Biochemist: The target is PTS sugar transporter subunit IIB from an Elusimicrobiota bacterium, possibly one domain of it: MPVVLVRIDDRLVHGQVVESWIPFVEAEWVLVVSDAVASDPTQRILMRLALPENVGLEVLSVEQAGPRVTELDRAPERVLILAPSPREVLALLRAGAGFQAVNVGGVYYSVGQVHLGKLVYLAAEDQAALQGIADLGITIEGQRVPSEKKINLAEFVVQLQG

The starting minibinder is: MRYVELVEELLEVIKERKIKSIKELFGRRGRRRKAMYYRRFLKKIGYDDLRDALESVVELDDDEESKELFEDVVEALEEYVRENR

Backbone model:
């Protein structure tokens, strides 16, 4: 319950997140998992300004986020987790995070849509991370906004192996 | 945290680091994201013309346009603080 969405979006806090996903899942907090953002005070301030005043923001490195996700899963506040790539999400799962589905937007959704869910044009590290997520039995769903039908990307990840 | 407190923090960063241009404010890493976040805030506070100008110059490596726009950015932030304290 407390972690209400895990989304991969290379633009992080942008219009689809602010105007659609946050209100749809009724998120009270956003946890951004990114080493780069965690070490960039200006980006953190600007990111917080992009969010509604009533929605909290926490930005953590991948290493810090693992234990924190476990705490948040038990907390009463509804939390939306954002990561800029599948690599951060895989690291959270390997650290023991309990979420069972990942929502994919941004460039990772756009690539999947153009090639009927084929992800061969992503960087090798991103492909490997999506494969690792799928290997753990985690549902991978492409979706730009909540009103759109979910696209199951797990089949596409299997094709990358093949 | 309230927007006015965040804006005051940003103005202090600008002052302490002696930032004089959009290029210096956003740096090289994550520049597009930082510009996007700031443009969203400008839309919320009604500075649509400045938001549109920022979009046109953030991808350019033109220091003079970056410095000129920056003066408007700082003025907008200072005005926001004056109106919301």
């Amino acid at each position: 319950m407390p972690v209400v969405l895990v989304r991969i979006d290379d633009r992080l806090v942008h219009g689809q997140v602010v105007e659609s996903w946050i209100p749809f899942v009724e998120a009270e907090w956003v946890l951004v998992v990114s080493d780069a953002v965690a070490s960039d005070p200006t980006q953190r301030i600007l990111m917080r300004l992009a969010l509604p005043e009533n929605v909290g923001l926490e930005v953590l490195s991948v290493e810090q986020a693992g234990p924190r996700v476990t705490e948040l899963d038990r907390a009463p506040e509804r939390v939306l987790i954002l990561a800029p790539s599948p690599r951060e999400v895989l690291a959270l799962l390997r650290a023991g995070a309990g979420f069972q589905a990942v929502n994919v937007g941004g460039v990772y959704y756009s690539v999947g849509q153009v090639h009927l869910g084929k992800l061969v044009y992503l960087a090798a590290e991103d492909q490997a991370a999506l494969q690792g997520i799928a290997d753990l039995g985690i549902t991978i769903e492409g979706q730009r906004v909540p009103s759109e039908k979910k696209i199951n990307l797990a089949e596409f990840v299997v094709q990358l192996q093949g | 945290m309230r927007y006015v407190e965040l804006v005051e923090e940003l103005l202090e960063v600008i002052k302490e680091r002696k930032i004089k241009s959009i290029k210096e404010l956003f740096g090289r890493r994550g520049r597009r994201r930082k510009a996007m976040y700031y443009r969203r805030f400008l839309k919320k506070i009604g500075y649509d013309d400045l938001r549109d100008a920022l979009e046109s110059v953030v991808e350019l490596d033109d220091d003079e346009e970056s410095k000129e726009l920056f003066e408007d950015v700082v003025e907008a932030l200072e005005e926001y603080v004056r109106e919301n304290r």

Structural biologist: All structures and binding outcomes here are computed predictions, not measurements.

Biochemist: Would the R33Y variant be a stronger or a weaker candidate for binding?

Structural biologist: Much weaker, the prediction says. R33, in the binder's third helix, hydrogen-bonds to the backbone of target D10 and lies against L12. With tyrosine, no reliable complex emerges. A rigid ring probably cannot reach into that loop as arginine does.

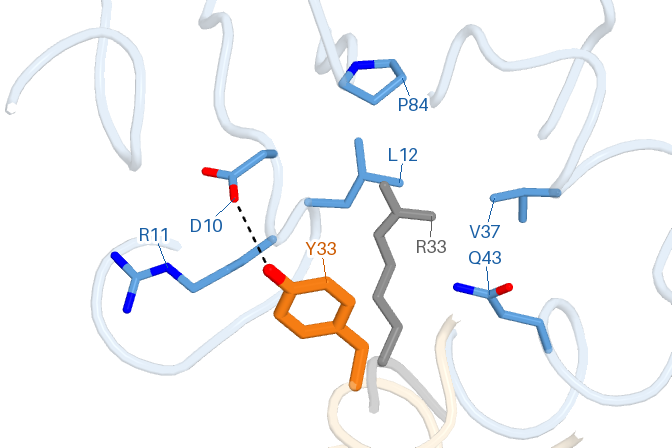
R33Y near target D10, R11 and L12, with the old side chain gray, the new one orange and target residues blue. Only one of the repeated predictions is pictured each time, with dashes for its possible hydrogen bonds; the text follows the consensus of the predictions, so the two can differ.

Biochemist: Is the interaction likely to be reinforced by K34Y?

Structural biologist: No, likely badly undermined. K34, also in helix 3, forms a salt bridge with target D40 and touches Q43 and L46. Tyrosine removes the positive charge and adds bulk, either of which might explain why the binder's placement becomes uncertain.

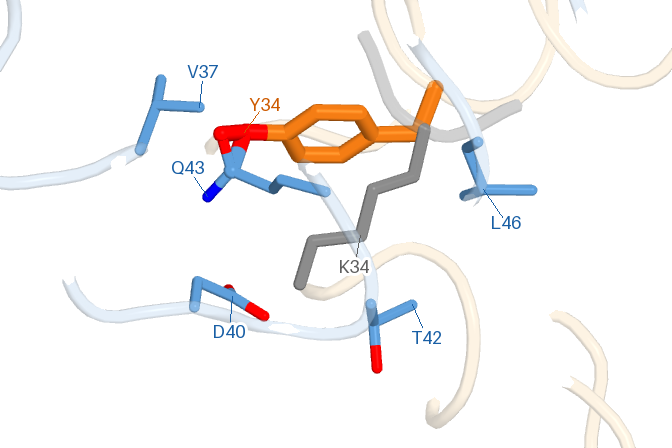
K34Y beside target D40, Q43 and L46.

Biochemist: Is the L10A variant better, worse or a tie?

Structural biologist: Far worse, as modelled. L10, in helix 1, rests on target I45. Alanine yields no convincing pose, perhaps because it is too short to cover that hydrophobic surface or support the binder's own fold.

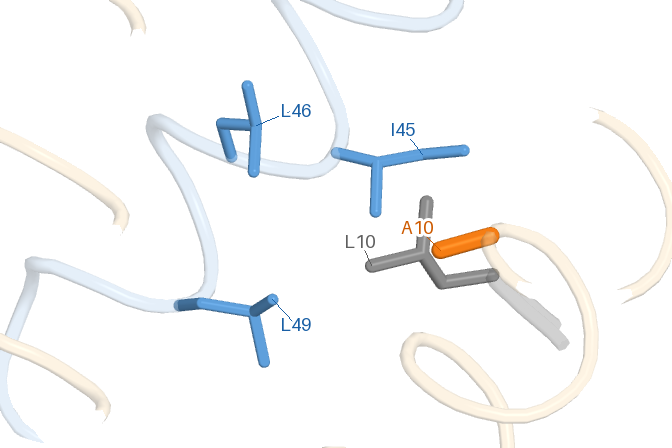
L10A with target I45, L46 and L49.

Biochemist: Would K34E strengthen the binder's grip?

Structural biologist: No, the predicted grip weakens greatly, and no dependable pose remains. Glutamate puts a negative charge where lysine paired with target D40, so repulsion plausibly replaces attraction.

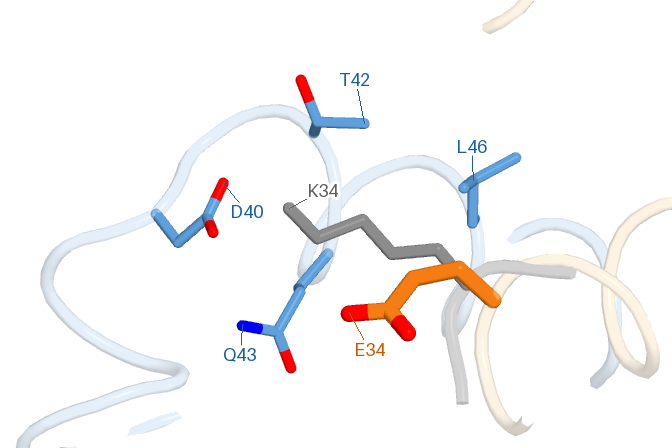
K34E with target D40, T42 and Q43.

Biochemist: True or false: Y3K strengthens binding.

Structural biologist: True, predicted binding improves. In helix 1, Y3 touches target L49 and E53 and hydrogen-bonds with the L51 and E53 backbone. Lysine keeps only the L49 contact. Elsewhere, binder L6 gains target I45, V7 gains L49 and R33 gains R11, while binder F26 leaves L46 and K44 loses hydrogen bonds to A50 and L51. The binder may settle into a better fit. Y3K is carried forward.

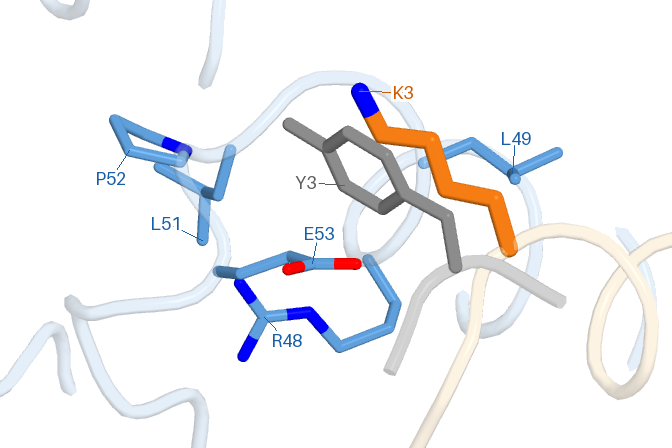
Y3K near target L49, L51 and E53.

Biochemist: In which direction does Y37W shift affinity?

Structural biologist: Sharply downward, by prediction. Y37, in helix 3, hydrogen-bonds to the backbone of target R11 and V13 and nestles among V13, L46, M47 and A50. Tryptophan gives no trustworthy complex. It lacks the hydroxyl and is probably too large for this site.

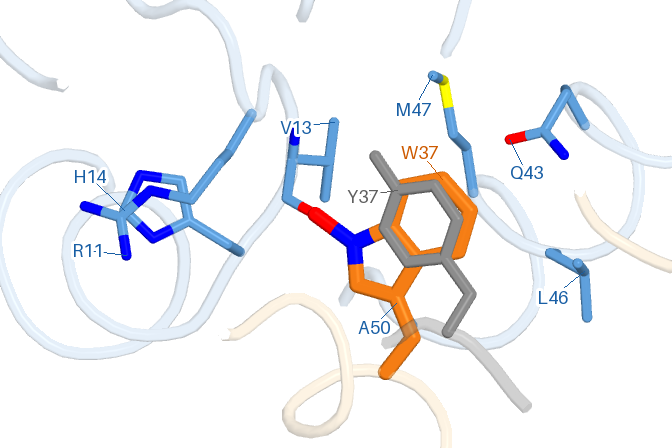
Y37W among target R11, V13, L46, M47 and A50.

Biochemist: Does V13N make a stronger or a weaker candidate?

Structural biologist: Neither; it is predicted to be about equivalent. The binder's V13, in helix 1, only grazes target T42 and I45, and asparagine still brushes I45. So little contact presumably leaves room for a polar side chain. Valine stays.

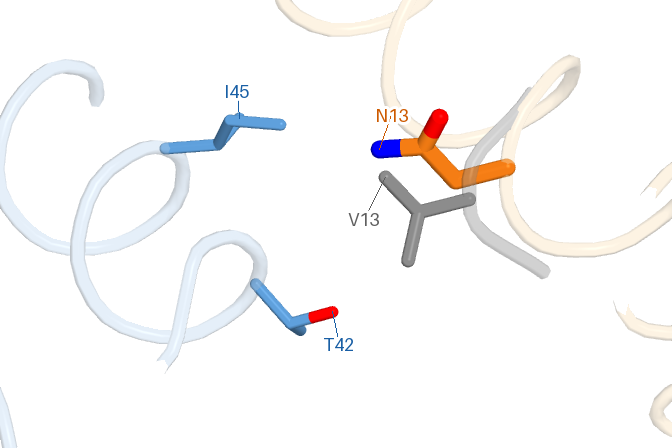
Binder V13N beside target T42 and I45.

Biochemist: Is M36L likely to reinforce the interaction?

Structural biologist: No, it likely undermines it severely. M36, in helix 3, lies against target R11 and H14, and with leucine the complex cannot be placed with confidence. Both are hydrophobic, so shape may matter: methionine is slender and flexible, whereas leucine branches.

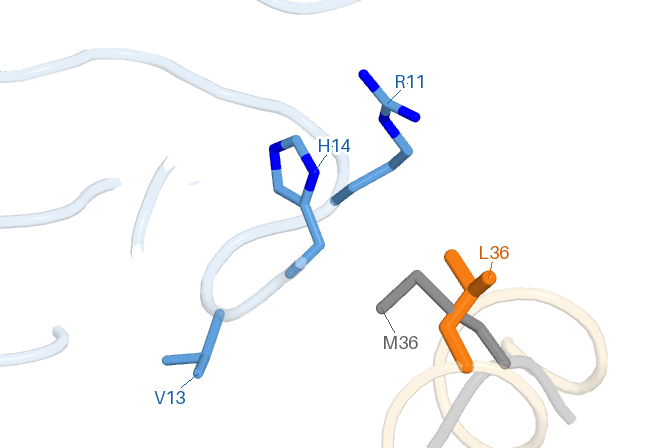
M36L near target R11 and H14.

Biochemist: Better, worse or tie for R17M?

Structural biologist: Better, in the prediction. R17, in helix 1, sits against target P41, while methionine only skims P41 and T42. However, binder V13 now meets P41, and Y37 meets target Q43. Removing a long, charged side chain may let those neighbours settle closer. R17M joins Y3K in the best design so far.

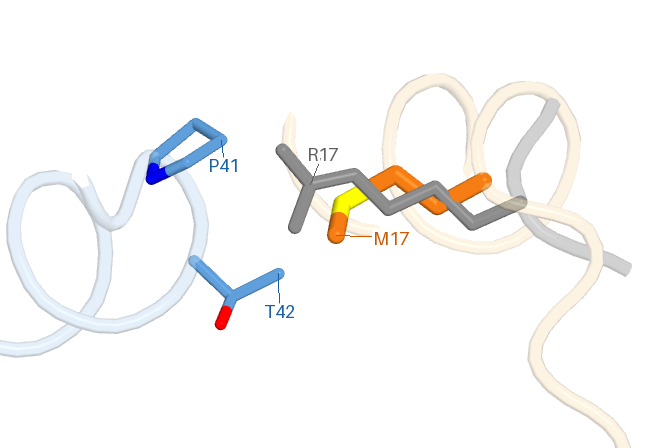
R17M beside target P41 and T42.

Biochemist: Would the reverse substitution at position 3, K3Y, tighten the grip?

Structural biologist: No, the modelled grip weakens. Tyrosine keeps target L49 and regains its contact with E53 and its hydrogen bonds with the L51 and E53 backbone. Binder K44 also bonds to the L49 backbone, though Y37 loses target Q43. Added contacts need not make a better design. K3 stays.

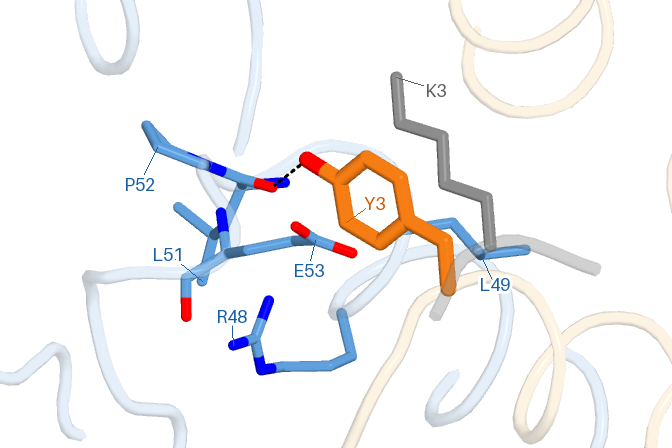
K3Y with target L49, L51 and E53.

Biochemist: True or false: Y37F strengthens binding.

Structural biologist: False; predicted binding gets weaker. Phenylalanine still fits against target V13, L46 and M47, but loses the Q43 contact and the hydrogen bonds to the R11 and V13 backbone. Only the hydroxyl is missing, which suggests that it anchors the ring to the target's loop.

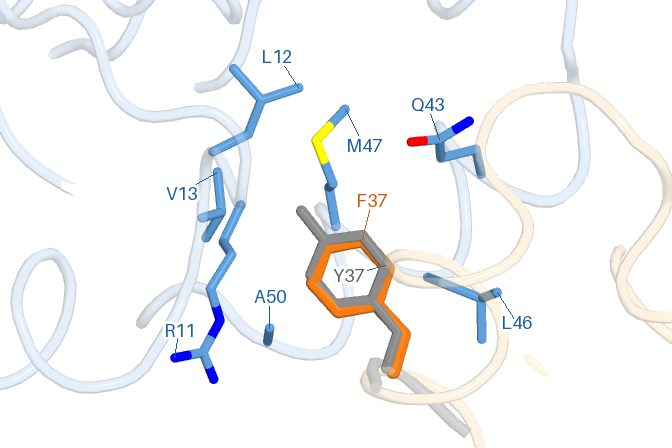
Y37F among target R11, V13, Q43, L46 and M47.

Biochemist: Which way does K3L move affinity?

Structural biologist: Downward; affinity likely drops. Leucine touches target L49 just as lysine does, but binder V7 loses its own L49 contact. Lysine's advantage over both leucine and tyrosine could reflect its flexibility or its charge near target E53, although no salt bridge appears, so the contacts leave this unsettled.

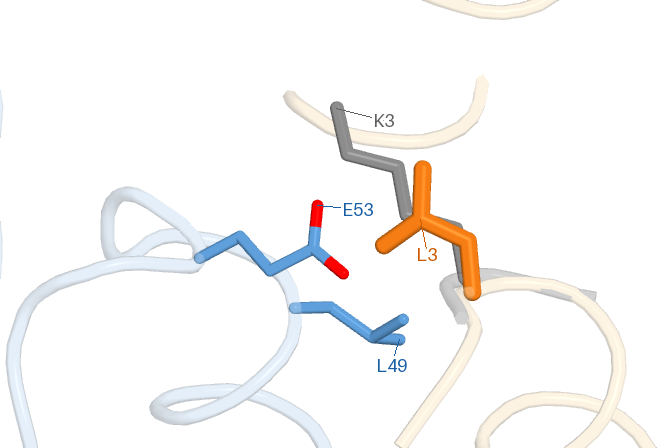
K3L near target L49 and E53.

Biochemist: On the best design so far, is K34E a stronger or a weaker candidate?

Structural biologist: Weaker, according to the prediction. Here K34 pairs with target D40, hydrogen-bonds to T42 and touches Q43. Glutamate does yield a pose this time and hydrogen-bonds to Q43, but it sits close to the like-charged D40, and binder Y37 loses target Q43. The new bond apparently cannot repay the lost salt bridge.

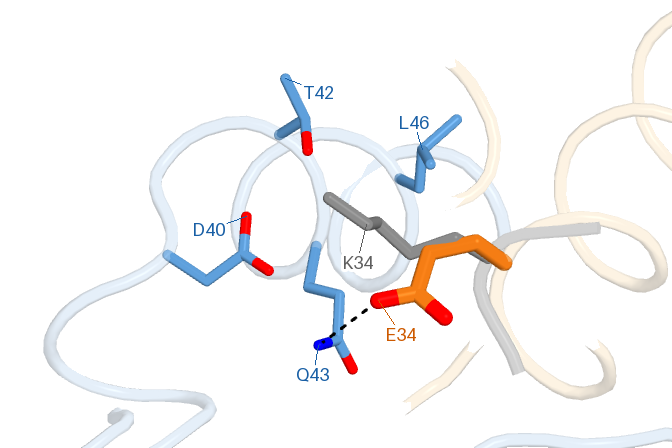
K34E beside target D40, T42 and Q43.

Biochemist: Is R29Q likely to reinforce the interaction?

Structural biologist: No, it is likely left as is. R29, in a binder loop, leans on target A36, while glutamine just brushes A36 and D40. That contact seems to contribute little. Arginine stays.

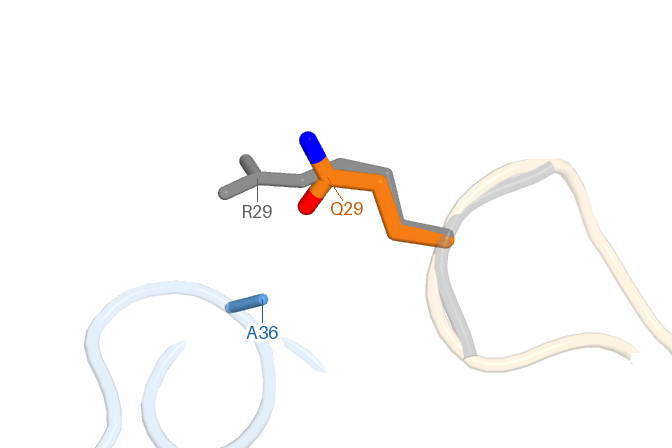
R29Q near target A36.

Biochemist: And S21N: better, worse or tie?

Structural biologist: A predicted tie. Neither serine nor asparagine makes lasting contact with the target from this loop position, which probably explains the indifference. Serine stays.

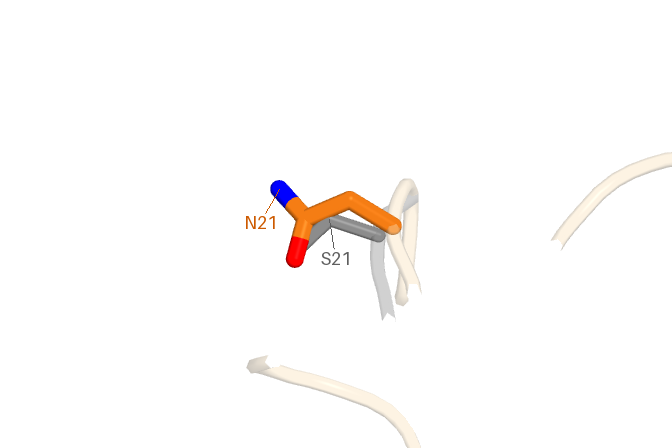
S21N, with no target residue close enough to be drawn.

Biochemist: Which design comes out best overall?

Structural biologist: The one carrying Y3K and R17M, predicted to be far better than the start, with a confidently modelled interface: MRKVELVEELLEVIKEMKIKSIKELFGRRGRRRKAMYYRRFLKKIGYDDLRDALESVVELDDDEESKELFEDVVEALEEYVRENR

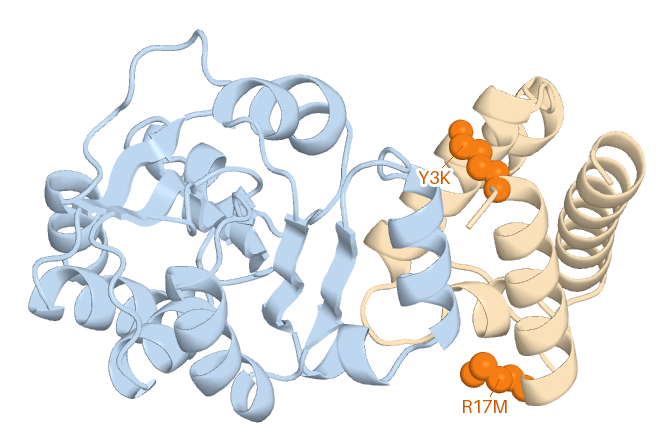
The final complex, with the target pale blue, the binder pale orange and the side chains that differ from the start as orange spheres.

Biochemist: What does this target want from a binder?

Structural biologist: The predictions favor a precise fit from binder helix 3: arginine at 33 reaching the target's D10 backbone, lysine at 34 pairing with D40, methionine at 36 against R11 and H14, and tyrosine at 37, whose ring meets L46 and M47 while its hydroxyl bonds to the loop. Binder Y38 and F41 cover target L46 and L49, and R40 pairs with E19, though these three are untested.

In helix 1, they favor leucine at 10 against target I45, lysine at 3 beside L49 and methionine over arginine at 17. Binder positions 13, 21 and 29 tolerate the polar substitutions tried. They argue against a negative charge facing target D40, tyrosine at 33 or 34, shrinking 10 to alanine, branching at 36, and enlarging the ring at 37 or removing its hydroxyl.